The starting design is a helical minibinder of 69 residues that rests against the helices of its target, Sel1-like repeat-containing protein L18 from Peronosporaceae.

Target sequence: MYNEERGVSEDVDRAVELLVDAASSGSGYATFHLGVMYEYGRGVKQDFERAAELYQQASEQQVAEAFYYLGLLYLQGRGVEQSFEHAREKFQEAVNLGSAQAMYALGQLCVHGQGTAVDYSQALYWLKRAAQQGDYRISATAQTVVDEIELVLSQAELHVQESELLLGVPIRVHIGSIDNQ

Starting design: MKRKFSEEEIKEIEKKLDEYLKKNGVDSFDEFLEIIMKVLDFSAEDAAALLASKNGPAIFNLFVFYRKQ

Predicted complex (target, then binder):
């Protein structure tokens, strides 16, 4: 019996072992990766509650992505009780650390009125910042949503009713925000 | 040999991984590790060092973005 197949599998297992070892160091980045291991069940049994705790610990060490991924857990109700308000709070903290992904997420919450009232002005504020500060993937995604919002607002000047929204959010024809500078 | 990654190296790493993942996607975290090692010609030590570095969370974002449903 020969062991050629184990060479590739052993390399992956070794990389995981090294990541788990690094996570035991107690640094914010290492603590973040331990959270990732629990979220995806690699090296440990999957446990979203434990992942949320570790993301919280890493966020206390200023790891912006830890706030962002904790926010996603709240948005999805994984390991924590689902809550748009808690998700928004975590995304805001990630934004305070420069996270373009979190800017995109806050913009999306504003578009859909999740944990806040629908607010296209605030959505455009966040989404344009995400488009300016994100990598190519975030910038392209954020700009697409900006274009959709601006299309909806353009159609609101023609008194288009909410049932015709591409984004599924109400159009408020009487609101003067459309003519803002 | 394990080492730190310059900003220029990180940009190239992200670009290579993004191009591959955009085309092929990724099913699992284990596959993501395989992709890092294959695409970048990284050892297990280099892949772990990348992910454990300050750039690790940003690299991890690629896995989440391109993960197959």
């Amino acid at each position: 019996m020969y062991n050629e197949e184990r060479g590739v599998s052993e390399d992956v297992d070794r990389a995981v072992e090294l990541l788990v070892d690094a996570a035991s160091s107690g640094s914010g980045y290492a603590t973040f990766h331990l959270g990732v291991m629990y979220e995806y069940g690699r090296g440990v049994k999957q446990d979203f509650e434990r992942a949320a705790e570790l993301y919280q610990q890493a966020s206390e060490q200023q790891v912006a992505e830890a706030f962002y991924y904790l926010g996603l857990l709240y948005l999805q109700g994984r390991g924590v009780e689902q809550s748009f308000e808690h998700a928004r709070e975590k995304f805001q903290e990630a934004v305070n650390l420069g996270s373009a992904q979190a800017m995109y997420a806050l913009g999306q919450l504003c578009v859909h009125g999740q944990g806040t009232a629908v607010d296209y002005s605030q959505a455009l504020y966040w989404l344009k910042r995400a488009a300016q500060q994100g990598d190519y993937r975030i910038s392209a995604t954020a700009q697409t949503v900006v274009d959709e919002i601006e299309l909806v607002l353009s159609q609101a000047e023609l008194h288009v009713q909410e049932s015709e929204l591409l984004l599924g959010v109400p159009i408020r024809v009487h609101i003067g925000s459309i003519d803002n500078q | 040999m394990k080492r730190k990654f310059s900003e220029e190296e990180i940009k190239e790493i992200e670009k290579k991984l993004d191009e591959y993942l955009k085309k092929n996607g990724v099913d699992s975290f284990d596959e993501f590790l395989e992709i890092i090692m294959k695409v970048l010609d990284f050892s297990a030590e280099d892949a772990a060092a990348l992910l454990a570095s300050k750039n690790g969370p940003a690299i991890f974002n690629l896995f989440v973005f391109y993960r197959k449903q």

Nothing here is measured: structures and outcomes alike are computed predictions.

Binder helix 2 lies against the target's Asp11, Val12 and Arg42, and helix 3 against its Arg14, Leu18, Leu19 and His33. Helix 4 covers an aromatic patch made of target Tyr29, Phe32, Tyr40 and Tyr69, and joins helix 1 in reaching target Arg137. Each mutant is built from the best design so far, called the working design.

## Mutant 1: K54I and A58N

Binder Lys54, in a loop, rests on target Tyr29, while Ala58 in helix 4 grazes target Glu65. Against the working design, this mutant loses on predicted affinity and is dropped. Both new residues keep those partners, but binder Asn61 and Leu62 lose their packing against target Gln101 and Arg137, so helix 4 may sit less snugly.

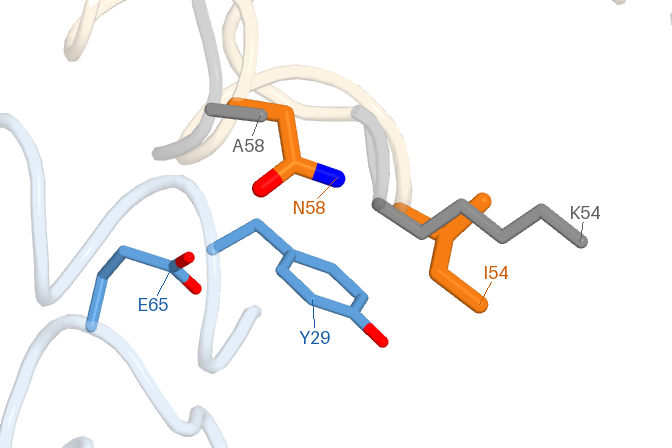
K54I and A58N with target Tyr29 and Glu65, showing old side chains in gray, new ones in orange and target residues in blue. These views use one predicted model apiece and draw its polar contacts as dashes; the discussion ignores those that don't recur across predictions.

## Mutant 2: K54E and V64I

Binder Lys54 touches target Tyr29, and Val64 in helix 4 touches target Tyr69. The binder is modified at both sites, and its predicted affinity falls, so neither mutation is kept. Glu54 still meets Tyr29. The larger Ile64 also reaches target Tyr40, which binder Phe60 lets go, suggesting competition for that ring.

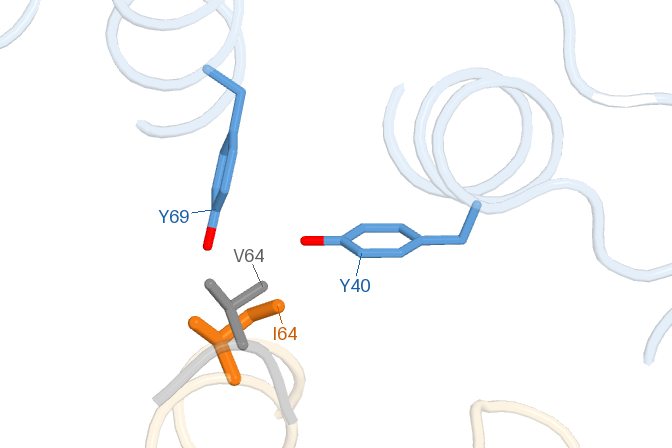
V64I with target Tyr40 and Tyr69.

## Mutant 3: D30W and A52F

Binder Asp30 in helix 2 touches target Val12 and forms a salt bridge with target Arg42. Ala52 in helix 3 brushes target Leu19, Ala22, Tyr29 and His33. The mutations severely compromise predicted affinity and are discarded. No reliable placement emerges; plausibly, phenylalanine overfills the space around position 52, and tryptophan cannot replace a salt bridge.

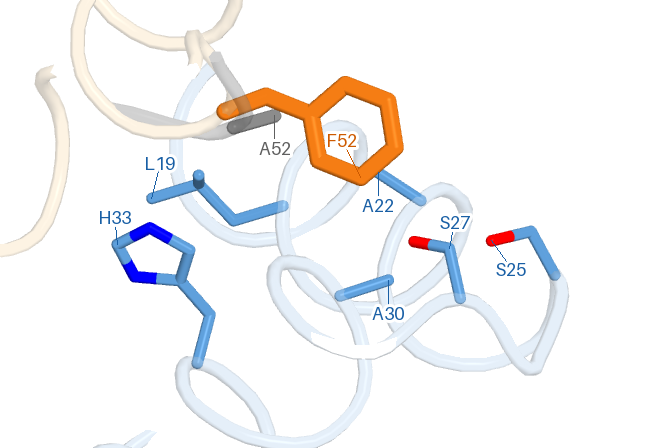
A52F overlaid on the working design's pose, with target Leu19, Ala22, Ala30 and His33.

## Mutant 4: E34R and A48R

Binder Glu34 in helix 2 leans on target Val12, and Ala48 in helix 3 nestles against target Leu18 and Leu19. With these mutations, predicted affinity falls sharply, and the working design stands. The binding geometry becomes uncertain. A long, charged arginine probably fits poorly where alanine meets leucines, though either mutation could be responsible.

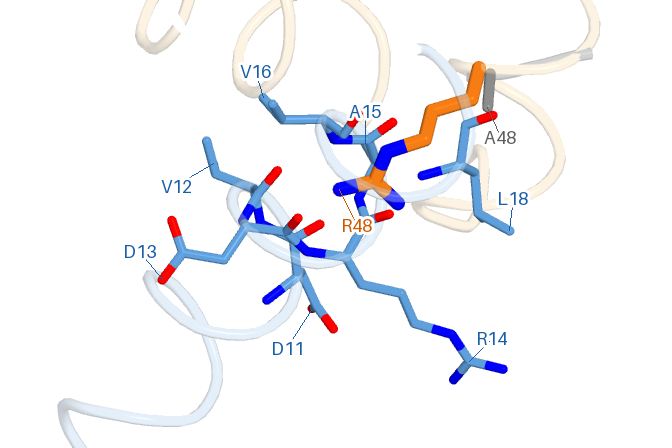
A48R overlaid on the working design's pose, with target Arg14, Ala15 and Leu18.

## Mutant 5: N61K and R67V

In binder helix 4, Asn61 hydrogen-bonds to target Tyr69 and Gln101, and Arg67 lies against target Tyr40. It would seem that the mutations leave predicted affinity far lower, and both are dropped. The complex is too uncertain to read, but lysine may be too long to reproduce asparagine's hydrogen bonds.

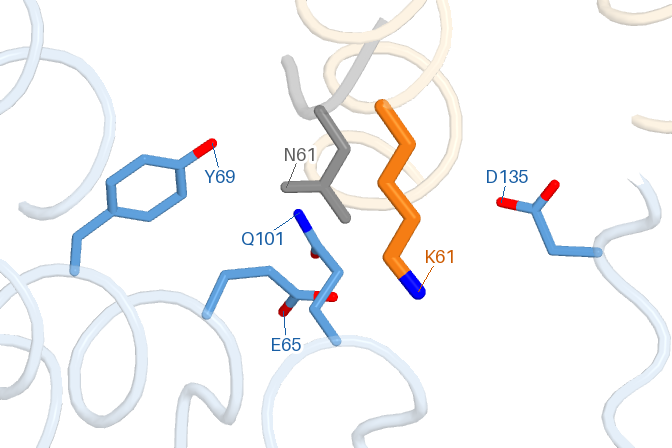
N61K with target Glu65, Tyr69, Gln101 and Asp135.

## Mutant 6: M37Y and G56Y

Binder Met37 in helix 2 contacts target Asp11 and Val12, while Gly56 in helix 4 skims target His33. This mutant loses heavily to the working design on predicted affinity and is set aside. It has no dependable pose. Crowding is a reasonable guess, particularly where a ring replaces glycine.

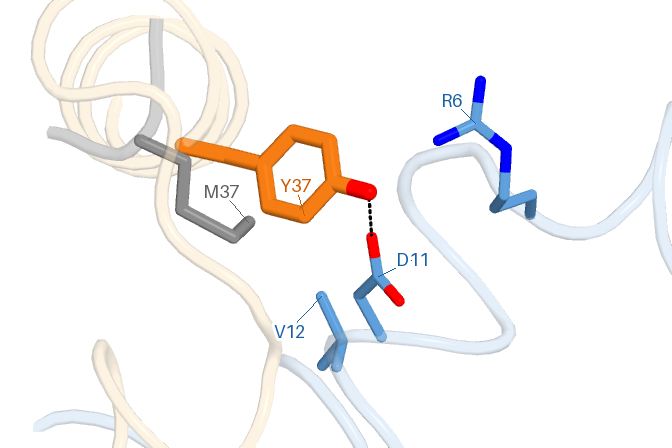
M37Y with target Arg6, Asp11 and Val12.

## Mutant 7: L51D and A52P

Binder Leu51 in helix 3 presses against target Leu19 and His33, with a backbone hydrogen bond to the latter. Its neighbor Ala52 lightly touches both. Once the binder is modified, its predicted affinity plunges, and the mutant is rejected. Its placement is unresolved. Aspartate likely puts charge against a greasy surface, and proline may distort the helix.

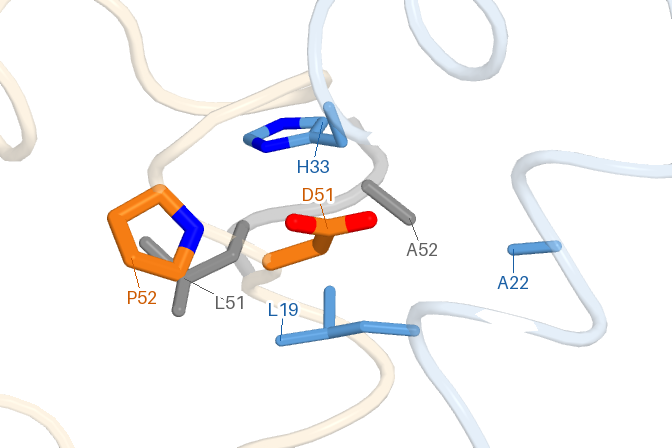
L51D and A52P overlaid on the working design's pose, with target Leu19, Ala22 and His33.

## Mutant 8: D18W and D30Y

Binder Asp18 in helix 1 and Asp30 in helix 2 form salt bridges with target Arg137 and Arg42, respectively. The mutations greatly weaken predicted affinity, so the starting design remains in place. No trustworthy complex results, perhaps because bulky, neutral rings deprive both arginines of these acidic partners.

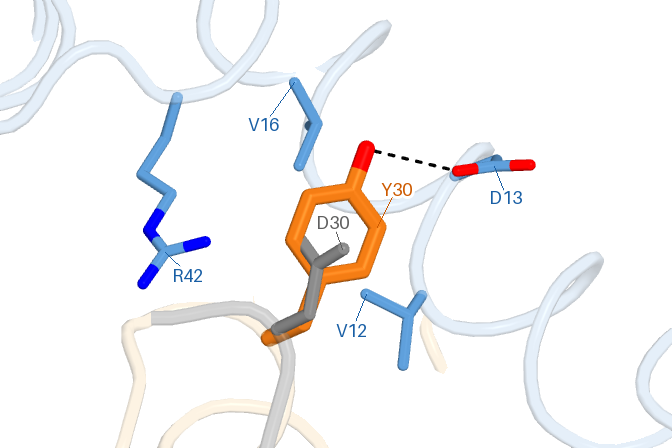
D30Y with target Val12, Asp13, Val16 and Arg42.

## Mutant 9: N61D and V64E

Binder Asn61 hydrogen-bonds to target Tyr69 and Gln101, and Val64 rests on the same tyrosine. With these mutations, predicted affinity rises, and the mutant becomes the working design. Asp61 preserves the hydrogen bonds despite the like charge of nearby target Glu65. Glu64 still meets Tyr69 and adds a hydrogen bond to target Tyr40. Carboxylates accept hydrogen bonds well, which may explain the pair's gain.

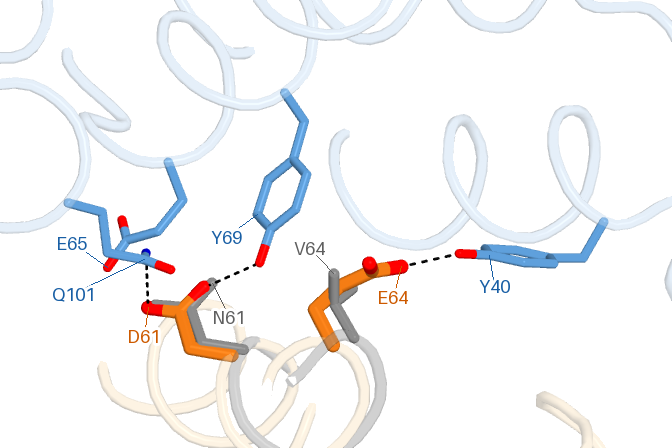
N61D and V64E with target Tyr40, Glu65, Tyr69 and Gln101.

## Mutant 10: F32Y and K38E

Neither Phe32 nor Lys38, both in binder helix 2, touches the target consistently. The mutations appear to leave predicted affinity higher, and both are carried forward. Tyr32 now lies against target His33 and hydrogen-bonds to it, while Glu38 finds no lasting partner. The added hydroxyl is a plausible cause, although its effect is not isolated.

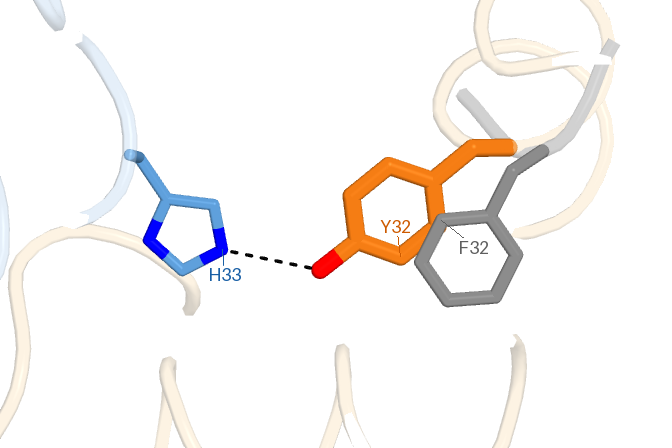
F32Y with target His33.

## Mutant 11: M37I and K54E

Binder Met37 touches target Asp11 and Val12, and Lys54 touches target Tyr29. Against the working design, the mutant roughly ties on predicted affinity and is not adopted. Both replacements retain those contacts. Position 54 therefore seems not to need a positive charge, unless the mutations offset each other.

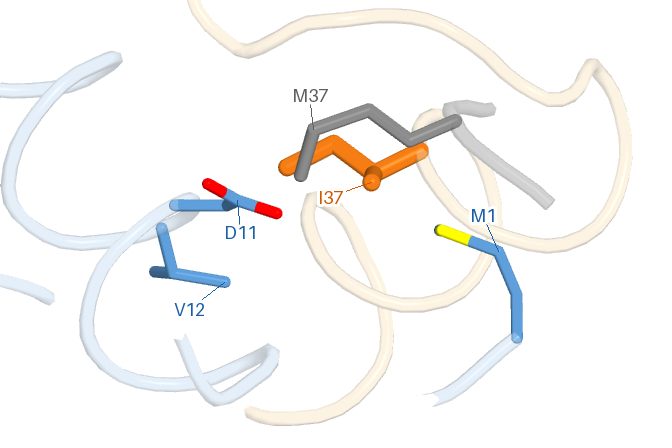
M37I with target Met1, Asp11 and Val12.

## Mutant 12: L51V and E64R

Binder Leu51 contacts target Leu19 and His33, while Glu64 hydrogen-bonds to target Tyr40 and touches target Tyr69. Modified this way, the binder drops in predicted affinity, and the working design stays. Those contacts all survive, so they do not explain the result. Binder Phe29 does lose touch with target Val36, Met37 and Arg42, hinting at a shift in seating.

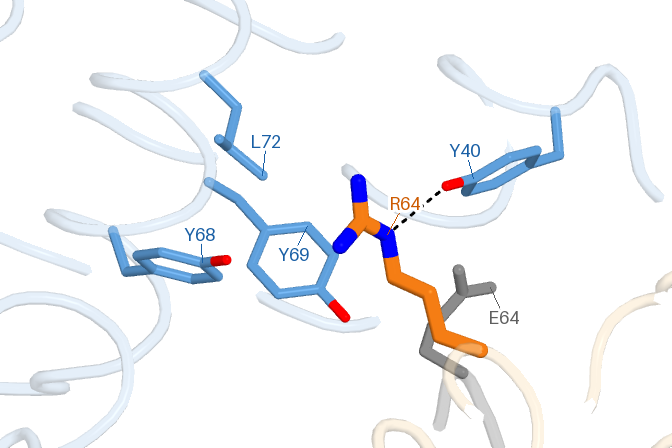
E64R with target Tyr40, Tyr68, Tyr69 and Leu72.

## Mutant 13: E34V and F65D

Binder Glu34 now rests on target Val8, and Phe65 in helix 4 lies against target Arg137. The mutations compromise predicted affinity and are not kept. Val34 maintains its contact. Asp65 gains a salt bridge to Arg137 but sits near target Asp135, so repulsion and the loss of the ring may outweigh that attraction.

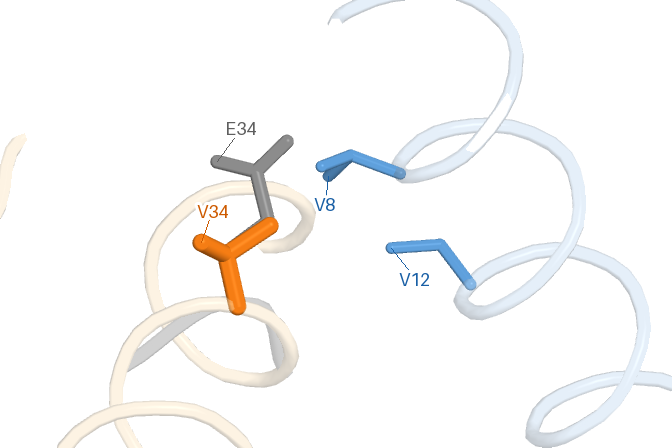
E34V with target Val8 and Val12.

## Mutant 14: Y32F and D61N

Binder Tyr32 hydrogen-bonds to target His33, and Asp61 to target Tyr69 and Gln101. With both returned to their starting residues, predicted affinity falls, so Tyr32 and Asp61 stay. Asn61 keeps its hydrogen bonds, whereas binder Phe32 disengages. This again suggests that the hydroxyl matters, without excluding a role for the charge at 61.

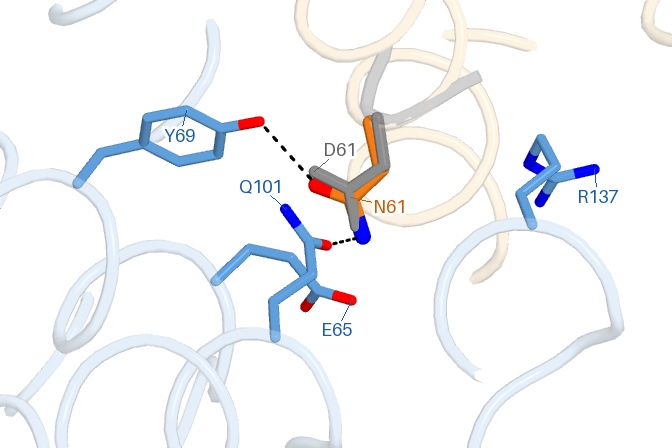
D61N with target Glu65, Tyr69, Gln101 and Arg137.

## Mutant 15: F29M and M37R

Binder Phe29 in helix 2 contacts target Val36, Met37, Tyr40 and Arg42. The binder's own Met37 touches target Asp11 and Val12. It would seem that the mutations leave predicted affinity higher, and both enter the working design. Met29 retains only Tyr40, while Arg37 forms a salt bridge with Asp11. That pairing may more than repay the lost packing.

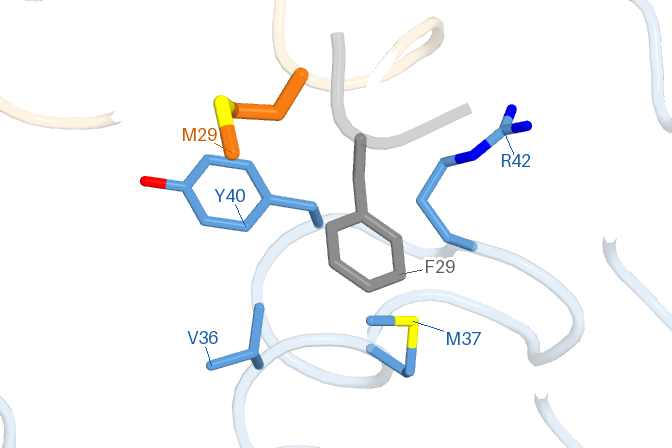
F29M with target Val36, Met37, Tyr40 and Arg42.

## Mutant 16: M29L and Y66F

Binder Met29 leans on target Tyr40, and Tyr66 in helix 4 just reaches target Tyr136 and Arg137. Against the working design, this mutant loses badly on predicted affinity and is discarded. It cannot be placed reliably, and the earlier contacts do not explain why such conservative mutations cost so much.

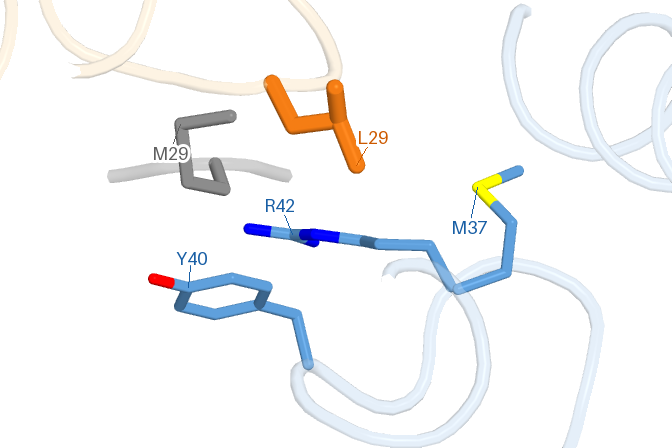
M29L with target Met37, Tyr40 and Arg42.

## The resulting design

Mutant 15 is the best overall, with predicted binding far better than the start's. It carries F29M, F32Y, M37R, K38E, N61D and V64E.

Final sequence: MKRKFSEEEIKEIEKKLDEYLKKNGVDSMDEYLEIIREVLDFSAEDAAALLASKNGPAIFDLFEFYRKQ

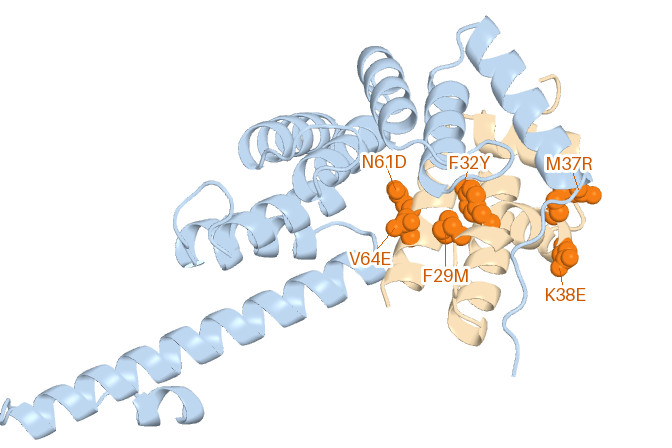
The whole final complex, with the target in pale blue, the binder in pale orange and side chains that differ from the start as orange spheres.

The predictions favor a binder that covers the target's aromatic patch with nonpolar Pro57 and Phe60, and lays Leu62 and Phe65 against target Arg137. Hydrogen bonds surround this packing: binder Tyr32 to target His33, Asp61 to target Tyr69 and Gln101, and Glu64 to target Tyr40, which binder Met29 also touches. Complementary charges complete the fit, with binder Asp18, Glu34, Arg37 and Glu45 meeting target Arg137, Arg42, Asp11 and Arg14, respectively.

Because the mutations come in pairs, lessons about single positions remain inferences. The predictions favor keeping binder positions 48, 52 and 56 small and retaining leucine at 51. They disfavor aromatic rings in place of Asp18 or Asp30, lysine at 61, proline at 52, and an acid at 65 beside target Asp135.